The target was a DUF4440 domain-containing protein from Lichenibacterium, or possibly one domain of it. Its binding site comprised a largely hydrophobic N-terminal strand and a neighbouring sheet surface bearing several arginines.

Target sequence: MRHAIAIPILVALSGAAGATPAQRDAHMDDYLAIWSRNGAITPAIVSRLYARRVDYYGHAMSAEAVYRDKLAFTRAWPVRRYAAVPGTVTNDCGAGADRCRVTALMRWSRADGAGHSASGTNSVRLDLARQDGALKIVRESGAPASGRR

Starting 94-residue minibinder: MSEVELNKEFAKKLAKEIVEEVKKYEEKEIDVTIPITIAPEAEITADQLVDFLEFLQEELDKEDVGKVSIDLKNPKVANGKIKEVKIKIDIEKK

Predicted starting complex, target first:
Amino acid sequence: MRHAIAIPILVALSGAAGATPAQRDAHMDDYLAIWSRNGAITPAIVSRLYARRVDYYGHAMSAEAVYRDKLAFTRAWPVRRYAAVPGTVTNDCGAGADRCRVTALMRWSRADGAGHSASGTNSVRLDLARQDGALKIVRESGAPASGRR
Amino acid sequence: MSEVELNKEFAKKLAKEIVEEVKKYEEKEIDVTIPITIAPEAEITADQLVDFLEFLQEELDKEDVGKVSIDLKNPKVANGKIKEVKIKIDIEKK
Repeated sequence: MRHAIAIPILVALSGAAGATPAQRDAHMDDYLAIWSRNGAITPAIVSRLYARRVDYYGHAMSAEAVYRDKLAFTRAWPVRRYAAVPGTVTNDCGAGADRCRVTALMRWSRADGAGHSASGTNSVRLDLARQDGALKIVRESGAPASGRR
Repeated sequence: MSEVELNKEFAKKLAKEIVEEVKKYEEKEIDVTIPITIAPEAEITADQLVDFLEFLQEELDKEDVGKVSIDLKNPKVANGKIKEVKIKIDIEKK
């Protein structure tokens, strides 16, 4: 048995200035395209994108564990599409940055082979840090907290 | 309806308000919907919204009310700015 509560809020005060949203961001677009294709989900690509240790939606995982999680999701939902909502991407990864962050709202859709499908919009955030000379994901998160796989 | 800034201080206040409301009911499962409207003069980015959701999750977890799941629904975006969104919070009480 469930109970429902509603708390409406009007936001009239802007927050502190931060990175400016962009219409497009190649880093986020490339990242999302990888997970939209089954053939791109390989151990080599995951080790290129992710650090050796990752905070993956609140769980401490190795890059290999992230690979297995993403692969398992593709078996449940073999048709997937992910795209950033235009104009929502912020990326403060400048040349020479040792740590940075990319955030977006993301549209998603998925289908199984049995006629089931769903779609929605989530947030996605990648926290990056330099490892072995390259920026790699050290934290992946989004709303809901369990995130998209 | 209250006029606010989406920051850590407000997340703490909102979390306490949610907890107070949740405690009024005996049900084990509570659905909290927070319809957010952004006034025309305010500018809120997805980055600021995600910061707020992380603050809110952190504050709710501190309150030890149970399992808390936060979700976004029906965002309306114009020129990279959030105009409307619903925050959906599912609380499974201890």

All structures and outcomes described here came from computation, and none was measured experimentally. The binder's first and second strands paired with the target's N-terminal strand, while its second helix lay against the sheet. Each mutant was compared with its parent, the best design up to that point.

Proline in place of the binder's Asp47 seemed to diminish predicted affinity greatly. From the second helix, the aspartate had hydrogen-bonded to target Thr103 and formed a salt bridge with Arg125, whereas proline kept only the contact with Thr90. Removing a charge suited to this basic surface probably contributed, and proline may also have strained the helix.

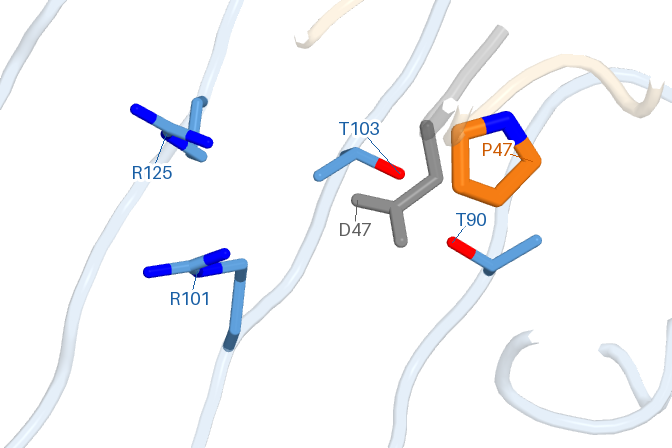
Proline in place of Asp47 near target Thr90, Arg101, Thr103 and Arg125, with the old side chain gray, the new one orange and target residues blue. The close-ups each come from a single predicted structure, whose polar contacts are dashed; the text goes by what most predictions agree on, which may be fewer bonds.

Glutamine in place of Tyr25, together with valine in place of Gln48, was predicted to weaken binding. The loop tyrosine had rested against target His3 and Ile5; glutamine hydrogen-bonded to His3 but no longer reached Ile5. In the second helix, valine could not reproduce the hydrogen bond from Gln48 to the backbone of target Ala16. Either loss could have been responsible.

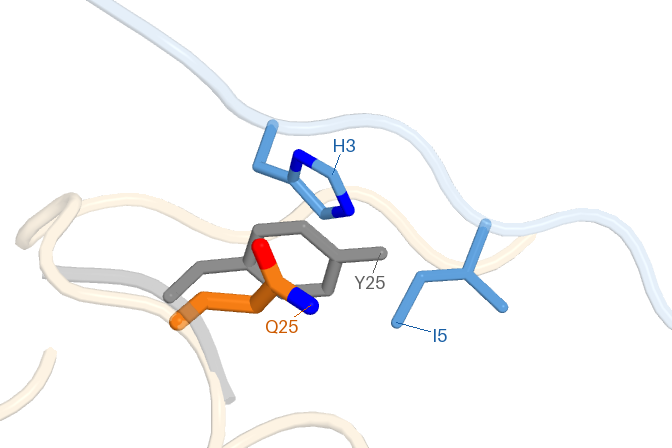
Glutamine in place of Tyr25, beside target His3 and Ile5.

With valine in place of Met1, the modelled grip on the target was tighter, and this mutant became the parent. The terminal methionine had touched target Ile9 and Leu10, while valine touched only Leu10. A compact hydrophobic residue may have suited this position, but the contacts did not explain the gain.

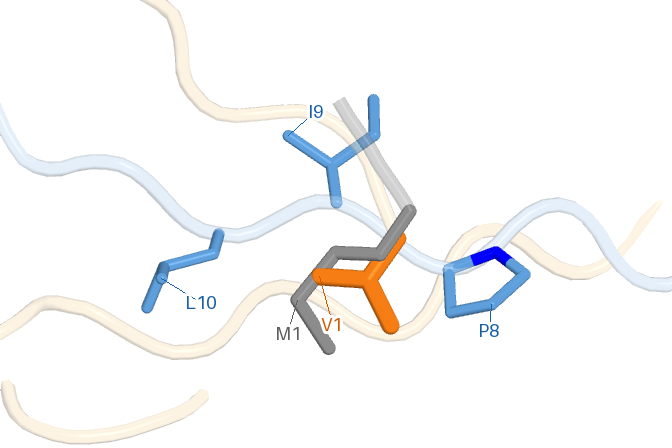
Valine in place of Met1, near target Pro8, Ile9 and Leu10.

Asparagine in place of Glu41 and glutamine in place of Val50 together tightened the predicted hold, and both were carried forward. Loop position 41 only grazed the target with either residue. In the second helix, Val50 had lain against target Thr103 and Arg125; the longer, polar glutamine hydrogen-bonded to Ser123 and contacted Arg125 and Gly142. The binder's Glu54 and Asp71 also gained hydrogen bonds to target Ser141 and Asn122, respectively. The contacts pointed to Gln50, although this mutant alone could not separate the replacements.

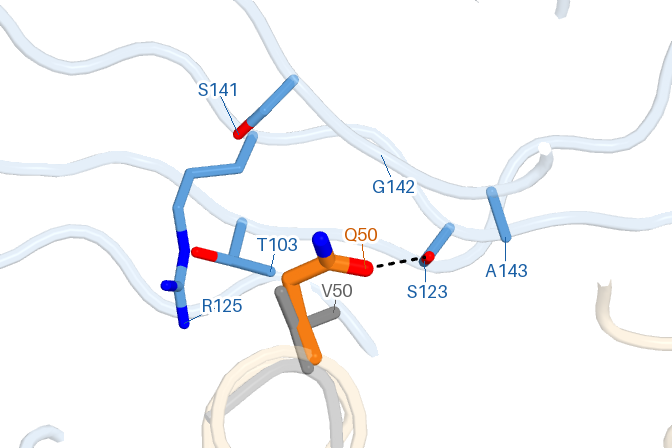
Glutamine in place of Val50, among target Thr103, Ser123, Arg125 and Gly142.

Introducing arginine in place of Ile30 and asparagine in place of Asp31 brought a large decline in computed binding. In the second strand, Ile30 had covered target His3 and Ile5, while Asp31 had paired with their backbone and formed a salt bridge with Arg2. Neither new residue kept a stable contact, the binder shifted, and its N-terminus lost hold of target Leu10. Adding positive charge and removing negative charge near Arg2 may have upset the strand pairing.

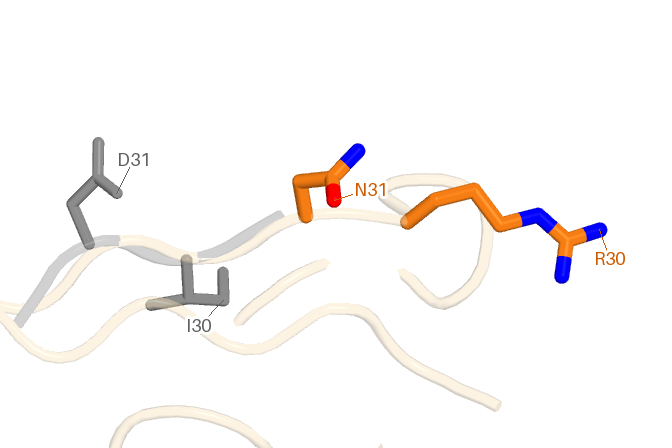
Arginine in place of Ile30 and asparagine in place of Asp31, with the old binder laid onto the new pose and no target residue close enough to draw.

Alanine in place of Ile30 seemed to leave predicted affinity intact, and the parent was retained. The small side chain only brushed target Arg2 and His3, while the binder's Glu21 came into contact with Ile5. The isoleucine's packing thus appeared dispensable, suggesting that its loss alone had not caused the preceding decline.

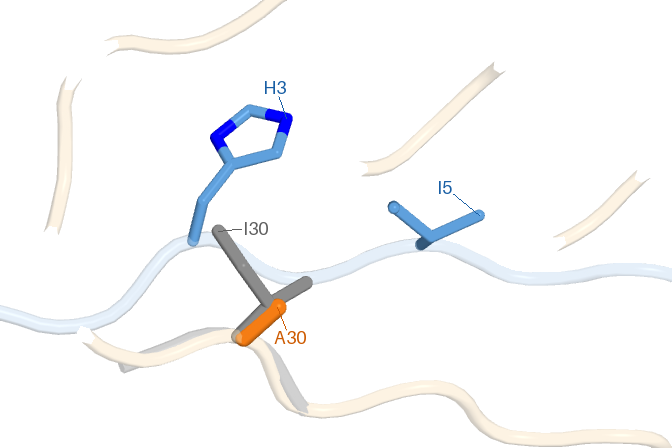
Alanine in place of Ile30, near target His3 and Ile5.

In the computational screen, tyrosine in place of Glu29 with threonine in place of Asp51 weakened binding. Tyrosine preserved the second strand's backbone pairing with target His3 but lost the salt bridge to Arg2. In the second helix, threonine exchanged salt bridges with target Arg101 and Arg125 for a hydrogen bond to Arg125. Each replacement removed an acid facing arginine, a plausible cause, though their shares were unresolved.

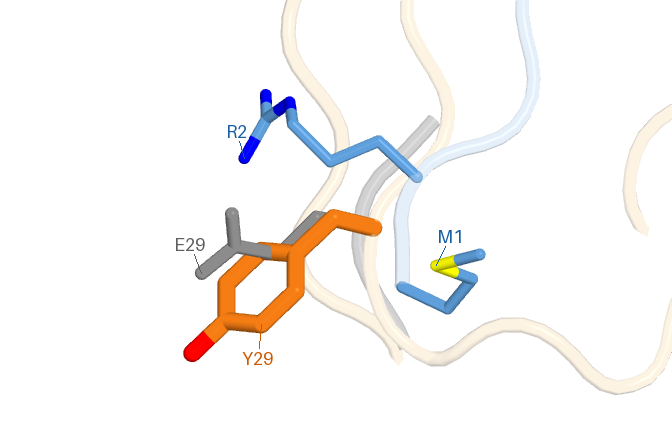
Tyrosine in place of Glu29 near target Met1 and Arg2, with the old binder laid onto the new pose.

The mutant with isoleucine in place of Glu54 had a looser predicted grip than its parent. This helical glutamate had formed salt bridges with target Arg125 and Arg139 and a hydrogen bond with Ser141. Isoleucine could supply none of these and scarcely reached Ala143, suggesting that this polar pocket was better served by a carboxylate.

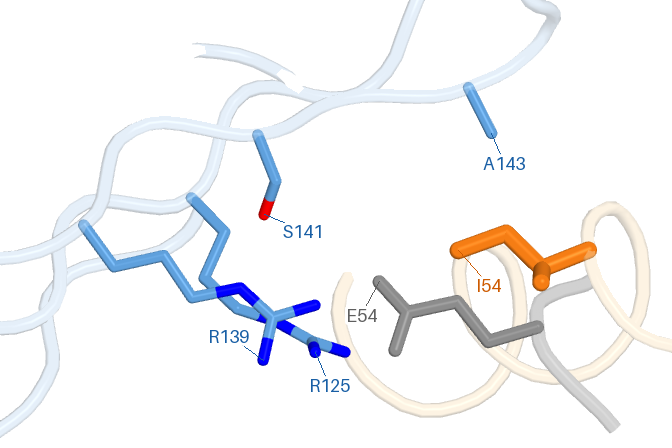
Isoleucine in place of Glu54, with target Arg125, Arg139, Ser141 and Ala143.

Lysine in place of Glu27, combined with methionine in place of Ile70, loosened the modelled hold. The loop lysine still touched target His3 but lost Met1. In the third strand, where isoleucine had made only glancing contact, methionine settled against target Pro144 and its backbone bonded to Ser146. The binder's Asp51 meanwhile lost its salt bridge with Arg101, which paired with Asp47 instead. Positive charge near the target's basic N-terminus may have been unfavourable, but neither replacement was isolated.

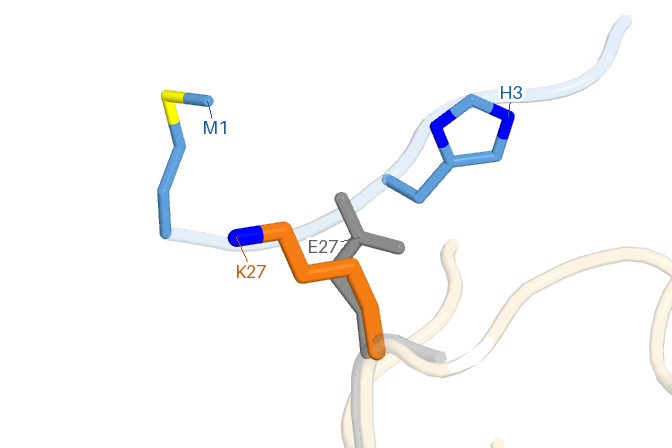
Lysine in place of Glu27 near target Met1 and His3, with the old binder laid onto the new pose.

Restoring valine in place of Gln50 produced a decline in predicted binding. Valine regained contact with target Thr103, but the hydrogen bond to Ser123 disappeared, as did that between the binder's Glu54 and target Ser141. Because Asn41 remained, this mutant isolated the benefit of Gln50, which probably lay in extending the polar network.

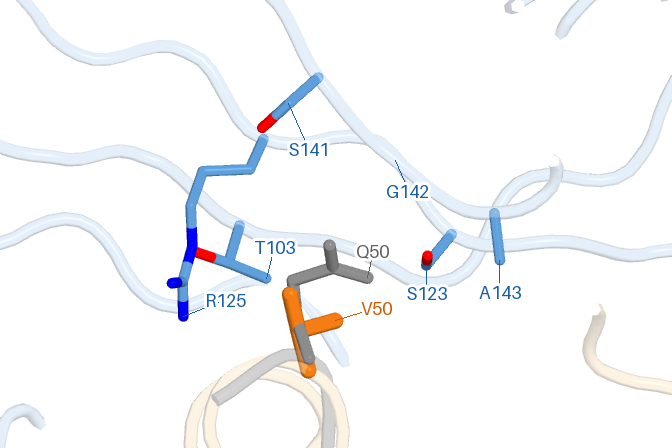
Valine in place of Gln50, among target Thr103, Ser123, Arg125 and Ser141.

Methionine in place of Ser2 appeared to leave computed affinity much as it was, and was not adopted. Serine's backbone had paired with target Leu10 at the start of the binder's first strand, whereas methionine hardly touched it. Pairing at this extremity apparently mattered little.

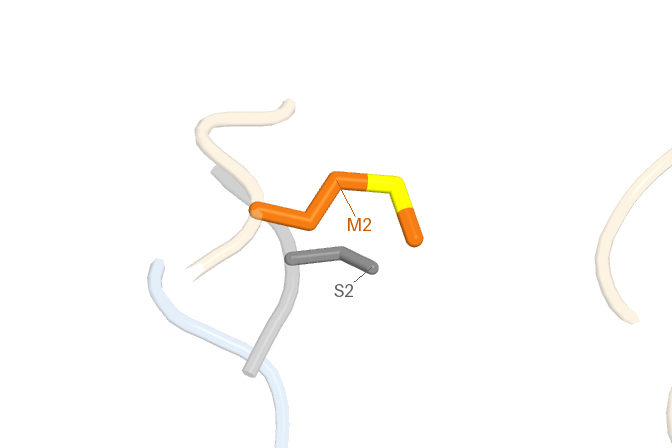
Methionine in place of Ser2, with no target residue close enough to draw.

Leucine in place of Asp47, with methionine in place of Ile70, was predicted to weaken binding sharply. Leucine lay against target Arg101, Thr103 and Arg125 without the aspartate's hydrogen bonds or salt bridge, while the backbone of Met70 again bonded to Ser146. Although leucine was not tested alone, it is well suited to helices, so this result and the proline mutant together suggested a need for aspartate's polar chemistry.

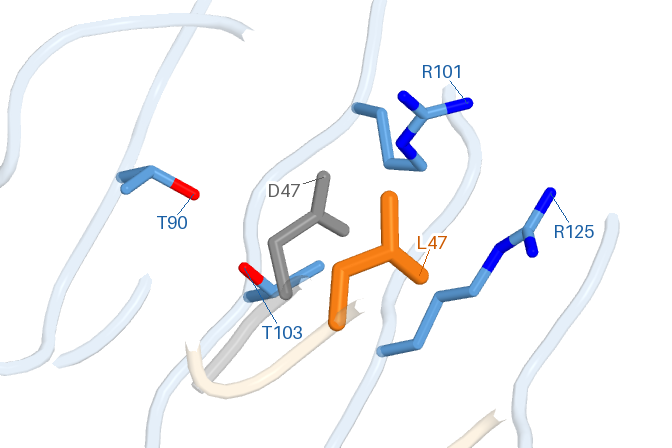
Leucine in place of Asp47, with target Thr90, Arg101, Thr103 and Arg125.

With methionine in place of Val1 and valine in place of Ile34, the modelled grip was essentially no tighter or looser, so the parent stood. Position 1 exchanged target Leu10 for Ile9, and Val34 preserved the second strand's packing against Ile7 and Ile9. The earlier advantage of Val1 may therefore have depended on context, or its loss may have been offset by Val34.

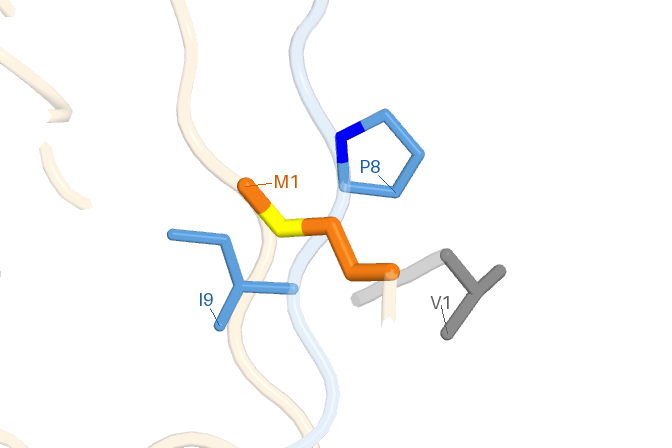
Methionine in place of Val1 near target Pro8 and Ile9, with the old binder laid onto the new pose.

Arginine in place of Ile34 left the predicted hold far looser. It still touched target Ile7 but lost Ile9, and the binder's Leu14 and Pro35 lost their packing with Ile9 and Pro8, respectively. Since valine had been accommodated here, the likely difficulty was a long, charged side chain within a hydrophobic cluster.

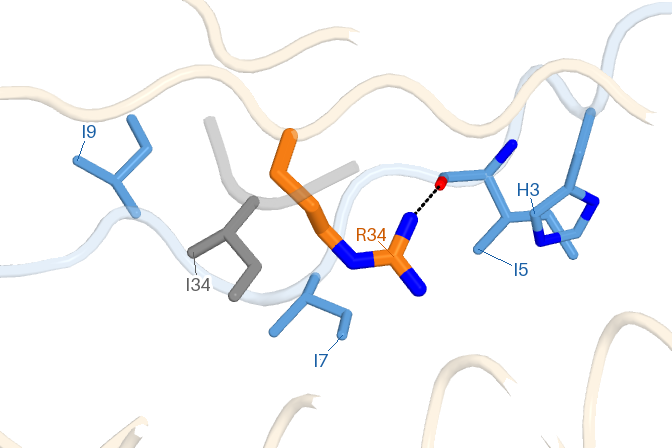
Arginine in place of Ile34, beside target Ile5, Ile7 and Ile9.

Introducing methionine in place of Ile38 gave no appreciable shift in computed binding, and it was not kept. Both residues rested on target Val11 from the end of the second strand, suggesting that this position accepted hydrophobic side chains of different shapes.

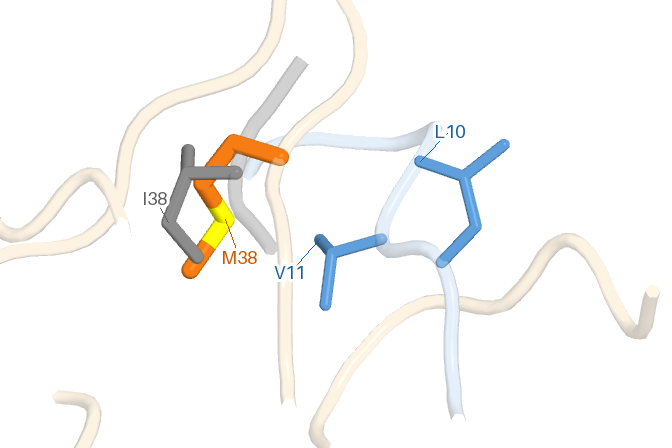
Methionine in place of Ile38, beside target Leu10 and Val11.

Tryptophan in place of Ile30 seemed to leave predicted affinity intact, and the parent was unchanged. It covered target His3 and Ile5 and added a backbone hydrogen bond to Arg2, but the binder's Tyr25 lost contact with His3 and Ile5. Taken with the alanine mutant, this indicated a position tolerant of widely differing sizes.

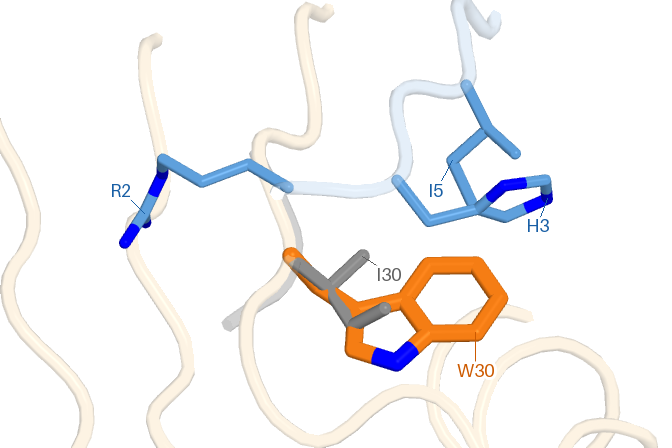
Tryptophan in place of Ile30, with target Arg2, His3 and Ile5.

The best design overall carried valine in place of Met1, asparagine in place of Glu41 and glutamine in place of Val50. It was predicted to bind far better than the starting design, with a confidently modelled interface.

Final sequence: VSEVELNKEFAKKLAKEIVEEVKKYEEKEIDVTIPITIAPNAEITADQLQDFLEFLQEELDKEDVGKVSIDLKNPKVANGKIKEVKIKIDIEKK

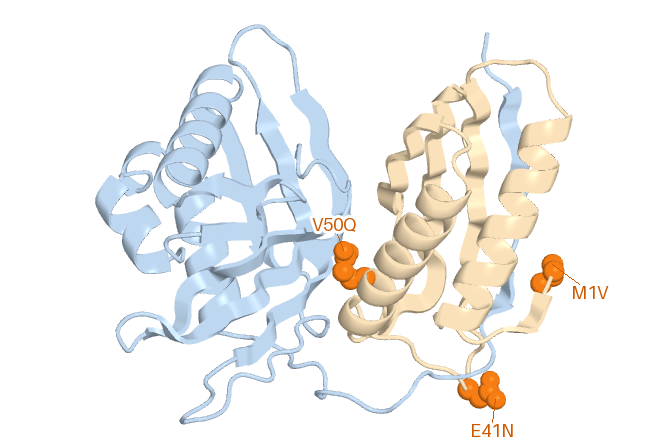
The final complex, with the target pale blue, the binder pale orange and the side chains that differ from the start as orange spheres.

Overall, the predictions favoured a binder that paired along the target's N-terminal strand and met its sheet with an acidic, polar helix. Along the strand, they favoured a branched hydrophobic residue at binder position 34 against target Ile7 and Ile9 and, less certainly, Glu29 and Asp31 facing Arg2. On the helix, they favoured Asp47 against target Thr103 and Arg125, Gln50 reaching Ser123, and Glu54 engaging Arg125, Arg139 and Ser141, with weaker evidence for Asp51 beside Arg101. Binder positions 2, 30 and 38 tolerated some variation, and the preference for Val1 was tentative. The changes to avoid were proline or hydrophobic residues in place of the helix's acids, charge within the hydrophobic cluster and, probably, added positive charge near target Arg2.